# Substitutions in a minibinder against centromere protein S

Target, centromere protein S from Gryllus longicercus: MENIDHEKKLKITCYKAVKNVCQETAKNMGLGMEKAATDLISELIWKKAKRIAEDLELFAKHAKRSTINADDIKLLVRHNEKLKEDLSKLAEEMKKARKSKKSNVATDNDFAEVDSL

Starting minibinder, 77 residues: SRARSILEEIVEKLSSVDTNDPRGRVLHSFAEILVFLFVFRVPDILELARRTRPGDGPSPVLSAAELRRVVDRLEDI

Computed backbone of the complex, before any changes:
Amino acid sequence: MENIDHEKKLKITCYKAVKNVCQETAKNMGLGMEKAATDLISELIWKKAKRIAEDLELFAKHAKRSTINADDIKLLVRHNEKLKEDLSKLAEEMKKARKSKKSNVATDNDFAEVDSL
Amino acid sequence: SRARSILEEIVEKLSSVDTNDPRGRVLHSFAEILVFLFVFRVPDILELARRTRPGDGPSPVLSAAELRRVVDRLEDI
Repeated sequence: MENIDHEKKLKITCYKAVKNVCQETAKNMGLGMEKAATDLISELIWKKAKRIAEDLELFAKHAKRSTINADDIKLLVRHNEKLKEDLSKLAEEMKKARKSKKSNVATDNDFAEVDSL
Repeated sequence: SRARSILEEIVEKLSSVDTNDPRGRVLHSFAEILVFLFVFRVPDILELARRTRPGDGPSPVLSAAELRRVVDRLEDI
């Protein structure tokens, strides 16, 4: 009962977020979208997100870990070269983010130390 | 469950994505990476739907029927 109510809230939140992405993307392309069209994409992304979360849990569990790591995501996308390329680009952005965060922390030593806890 | 926690984080990050600068956003977690990949797939889906329209005088509005045709043929997100 509780899990069903929580999942329903997540689904509603997911649909709302995906609809916003669809509307902005279509606007940038000079197009409108029917509500039924945005609902279709929302359902696709919701079902995919659920499957991905389940798979990542199983991958980490099989490796006897409690946390998700890069190997789990590489396994998830092992058959899709475009996604593997996109993942590599995003991993580089994560490295830049950590370097930029360290630089900002060093600049604001007192305040940043408190925030970093 | 851990799958539930992962799903919660994915949905939370999806709700906060900046569609105006999705490629320039600094990403700190794997949930953020997955959301970013979803966001980049929406343009691919919409572009494929546009390209598979009947060839004359396309409507400025994408319909559910047009999207349904390409969803069955889509690459993995």

The site was mostly helical. The binder's second helix lay across hydrophobic target residues including V21, I45, I52 and L90, while binder loop residues 60 to 63 followed the target's G32 to E34 loop. All structures and binding effects described here were computed, and none has been checked by experiment. Each trial was compared with the template, the best design up to that point.

## Trial 1: L27P

L27P greatly improved predicted binding and became the template. The loop leucine had no stable partner, whereas proline rested against target L90 and M94. The pose shifted, and binder V26 also reached target M94. Proline restricts the backbone and may have settled the loop against this hydrophobic patch.

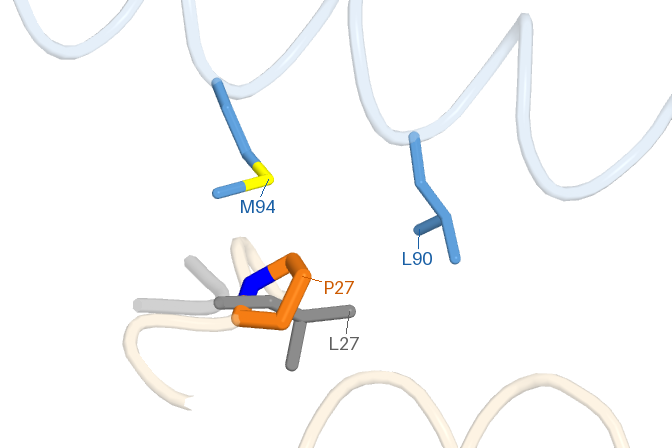
L27P beside target L90 and M94, with the old side chain gray, the new one orange and target residues blue. Here and below, any dashes link polar atoms that lie close in one sampled model; a bond that most other predictions lack is treated as absent in the text.

## Trial 2: V11I+D18V+F30P

V11I+D18V+F30P was expected to enhance affinity, and all three were carried forward. The larger I11 kept contacts with target L10, T13 and C14 and added W46. V18 replaced an unengaged charge with a nonpolar group touching target A17, N20 and V21. In helix 2, P30 exchanged target F111 for I68, N69 and V114. Each may have helped, but none was tested alone.

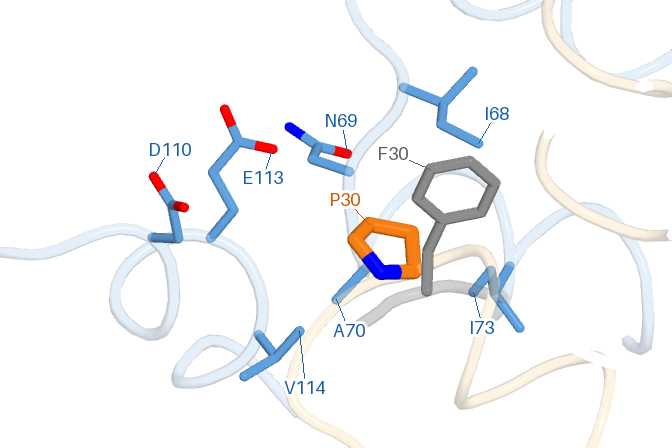
F30P near target I68, N69, I73 and V114.

## Trial 3: R53H+L62A+D76N

R53H+L62A+D76N was a much poorer predicted binder. Loop position 53 stayed unengaged, and N76 made a hydrogen bond involving backbone with target N80. Shortening L62 removed its contacts with target L31 and M33 and its backbone hydrogen bond to E34, leaving the bond to G32. That loss was a plausible cause, though not an isolated one.

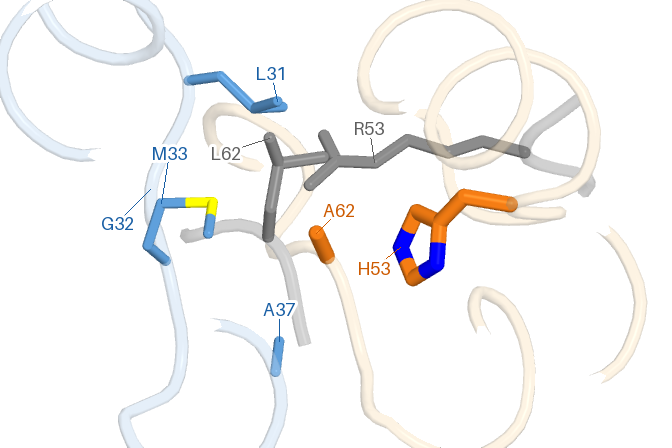
L62A and R53H, with target L31, G32, M33 and A37.

## Trial 4: L37K

With L37K, predicted binding fell sharply. In helix 2, leucine had touched target D86; lysine formed a salt bridge with it and also reached L83. However, binder D44 lost its salt bridge to target K82. Placing a charge among the target's nearby nonpolar side chains may have cost more than the new pairing returned.

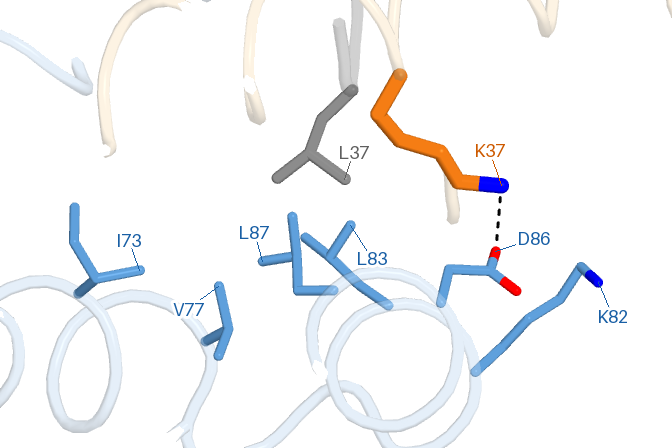
L37K among target K82, L83, D86 and L87.

## Trial 5: I10Q

I10Q was expected to reduce affinity substantially. This helix 1 isoleucine had only grazed target A49 and I52, and glutamine found no lasting contact. The pose moved, and binder R2 and A3 lost target contacts. Isoleucine may have helped position the helix in a way a polar side chain could not.

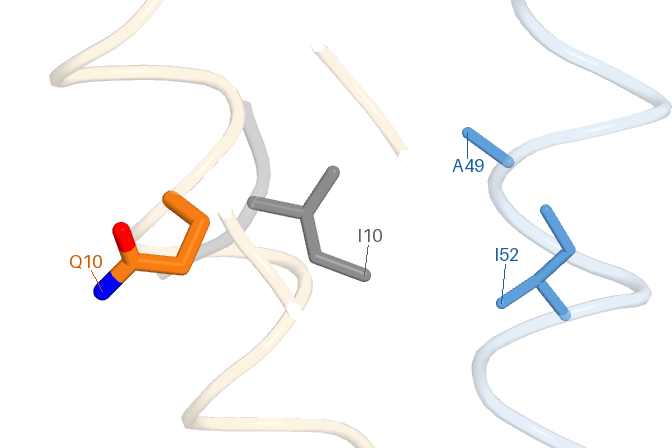
I10Q near target A49 and I52.

## Trial 6: I10F

Predicted binding was reduced by I10F. The ring made fuller contact than isoleucine, meeting target I45 and A49, but binder I6, L7 and E8 lost contacts with target E57, L10 and H6, respectively. Together with I10Q, this suggested that the position needed both nonpolar character and a suitable size.

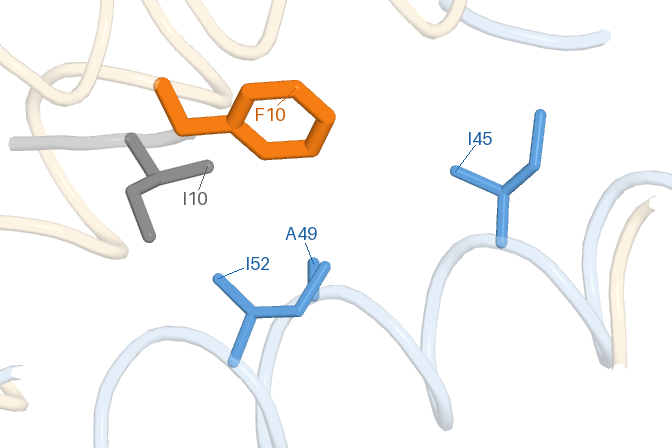
I10F beside target I45, A49 and I52.

## Trial 7: R4F

R4F left predicted binding essentially unchanged and was not kept. Early in helix 1, arginine had hydrogen-bonded to target N3 and touched H6. Phenylalanine gave up the bond and lay against target H6, E7 and L10, apparently an even exchange.

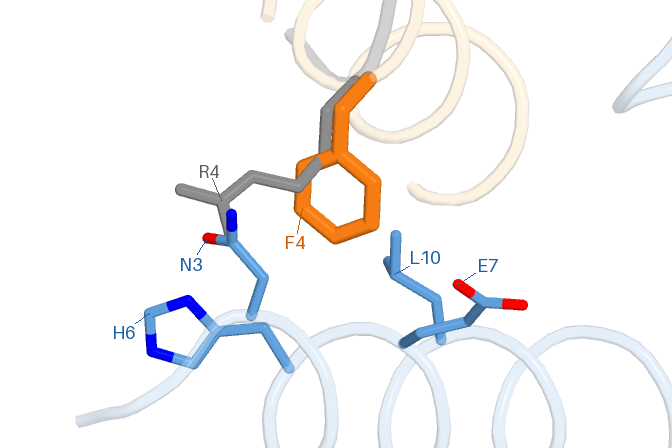
R4F with target N3, H6, E7 and L10.

## Trial 8: R68W

R68W gave a poorer predicted binder. Both side chains met target L40 from helix 3, so the bulky ring gained no new partner. Binder I77 lost target L76, while binder D76 gained a hydrogen bond to target N80. These changes did not clearly explain the decline.

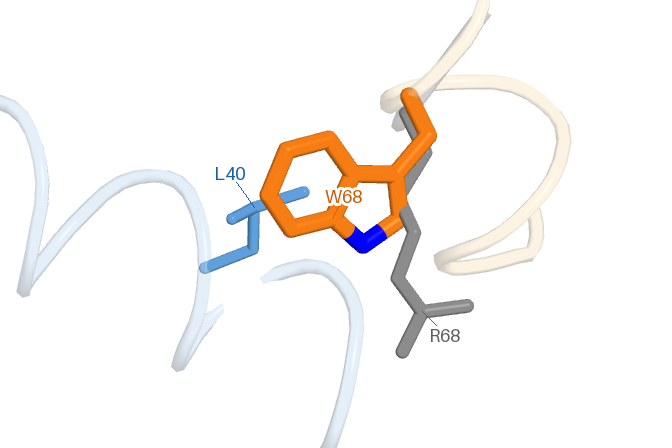
R68W next to target L40.

## Trial 9: R2S

R2S had little effect on predicted affinity, and the template was retained. Arginine had leaned on target E57 and hydrogen-bonded to the backbone of S66, while serine only brushed E57. These interactions at the binder's tip seemed dispensable.

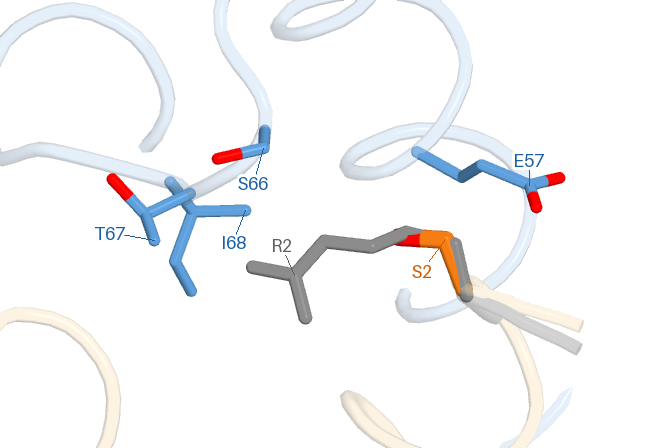
R2S near target E57 and S66.

## Trial 10: I33N+V42A+E75D

I33N+V42A+E75D was a far poorer predicted binder, and it could not be placed reliably on the target. In the template, I33 had touched target I73, M94 and V114, V42 had touched V21 and C22, and loop residue E75 had touched N80. Making one hydrophobic helix 2 residue polar and shrinking another could have undermined the interface, but the individual effects were unresolved.

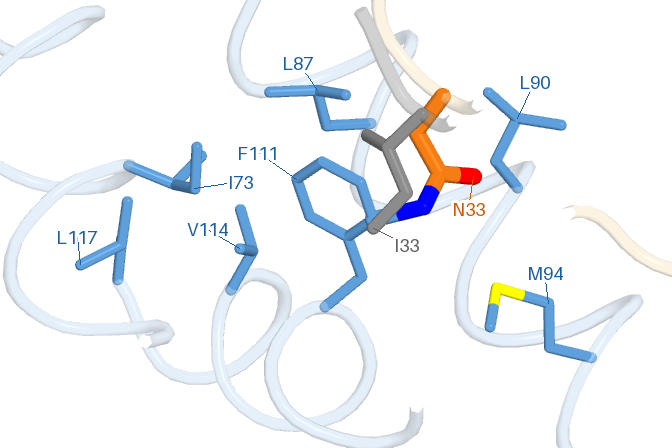
I33N with target I73, L90, M94 and V114.

## Trial 11: V26L+P60L+L62A

Predicted binding was greatly reduced by V26L+P60L+L62A. L26 kept target E93 and M94 but lost A97. L60 and A62 made only glancing contacts, and their backbone hydrogen bonds to target G32 and E34 disappeared, as did the bond from binder A64 to target E34. The loop pairing appeared to have loosened, though no single substitution could be blamed.

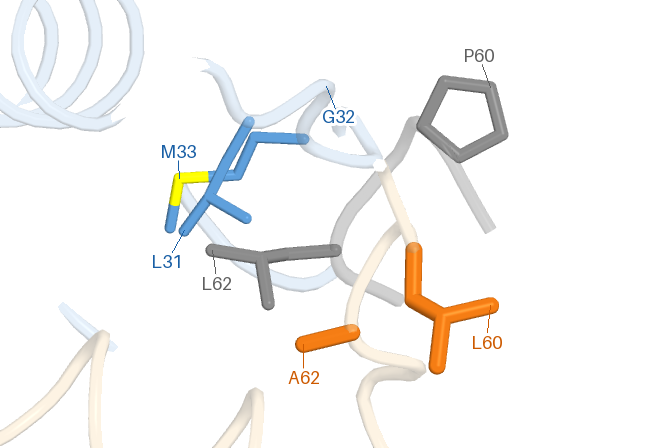
L62A and P60L along target L31, G32 and M33.

## Trial 12: R4A

Predicted binding was about the same with R4A, which was not adopted. Alanine lost arginine's interactions with target N3 and H6 and made no stable replacements. As with R4F, the result suggested that this side chain contributed little.

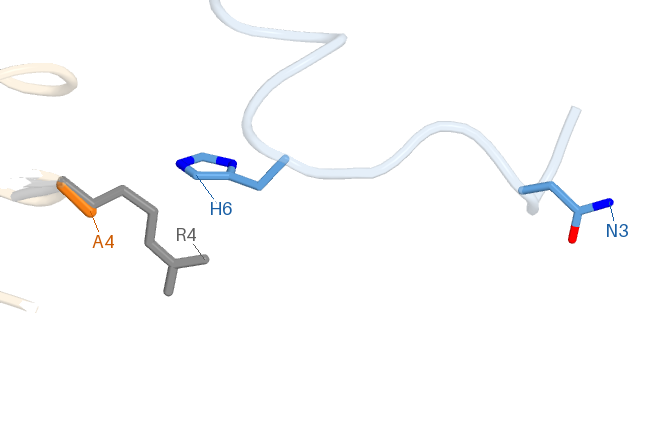
R4A near target N3 and H6.

## Trial 13: L37Q+R50K+L67F

L37Q+R50K+L67F was expected to reduce affinity considerably. Q37 traded target D86 for L83 and L87, putting a polar amide against leucines. K50 moved from target M29 to L31, and F67 in helix 3 added M33 to its contacts with A37 and I41. Binder L34 and F38 both lost target I52, hinting that the combination disturbed the seating of helix 2.

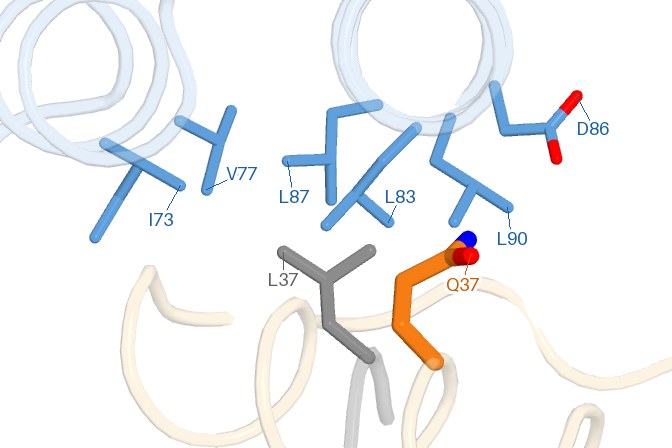
L37Q among target L83, D86, L87 and L90.

## Trial 14: L37M+P60I+D76P

L37M+P60I+D76P strongly reduced predicted binding. M37 shifted from target D86 to L83 and L87, I60 preserved the backbone bond to target G32, and P76 lost aspartate's faint contacts with target K48 and N80. Methionine was nonpolar, so polarity at position 37 could not account for this result. Its shape or altered loop geometry might have mattered, but the contacts did not settle this.

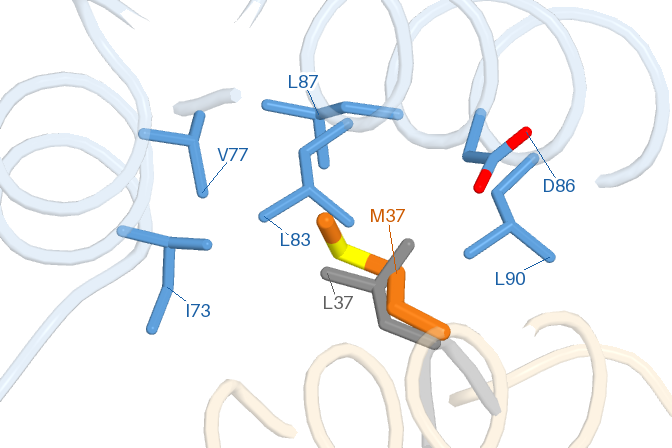
L37M among target L83, D86, L87 and L90.

## Trial 15: P43R

P43R improved predicted binding and became the template. Arginine touched target T25, just as proline had. The gains lay nearby, where binder F40 reached target D86 and binder V42 reached target I41 and I45, although a few other contacts were lost. Proline cannot donate a backbone hydrogen bond, so replacing it may have let helix 2 sit more favorably.

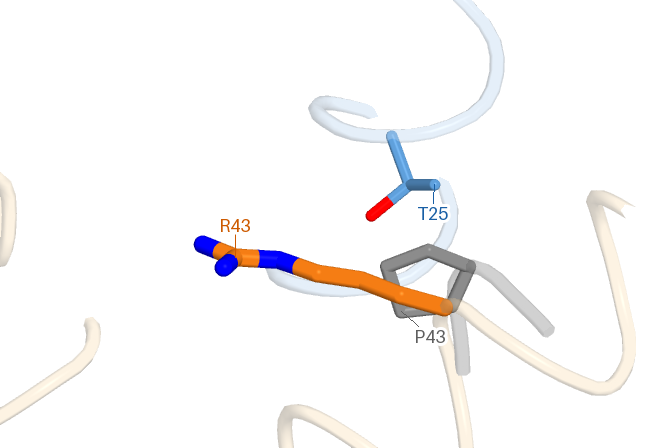
P43R beside target T25.

## Trial 16: L46W

L46W was expected to reduce affinity. From helix 2, tryptophan kept leucine's contacts with target C22, T25 and M33 and added M29 and A37. However, binder L62 lost target M33 and binder S63 lost target E34, suggesting that the large ring crowded the adjoining loop.

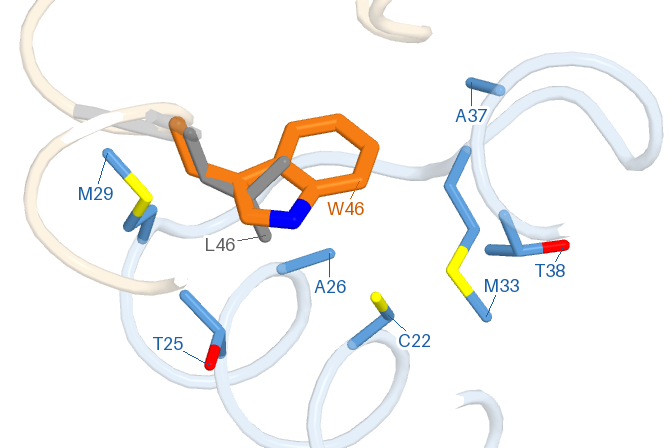
L46W among target C22, T25, M29, M33 and A37.

## The resulting design

The best design carried V11I+D18V+L27P+F30P+P43R. It was a far better predicted binder than the start, with a confidently modeled interface.

Its sequence: SRARSILEEIIEKLSSVVTNDPRGRVPHSPAEILVFLFVFRVRDILELARRTRPGDGPSPVLSAAELRRVVDRLEDI

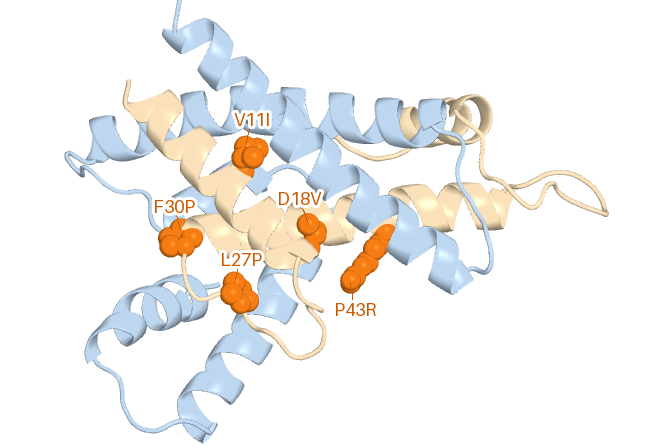
The whole complex, with the target pale blue, the binder pale orange and side chains that differ from the start as orange spheres.

## What this target wants from a binder

The predictions favored a largely hydrophobic helix 2, with binder I33, L34, L37, F38, V42 and L46 covering target residues such as V21, M33, I45, I52, L90 and M94. They also favored proline at binder position 27, beside target L90 and M94, and arginine over proline at 43. Binder I11, V18 and P30 were supported as a group.

Binder P60 and L62 paired their backbones with target G32 and E34, while the leucine side chain met target L31 and M33. Both combinations containing L62A fared much worse, so this loop looked worth preserving.

The predictions argued against a charge at binder position 37, a polar residue at 10, and aromatic bulk at 10, 46 or 68. Positions 2 and 4 tolerated the changes tried. An added contact or salt bridge was not enough by itself: the predictions favored side chains that fitted alongside the interactions already in place.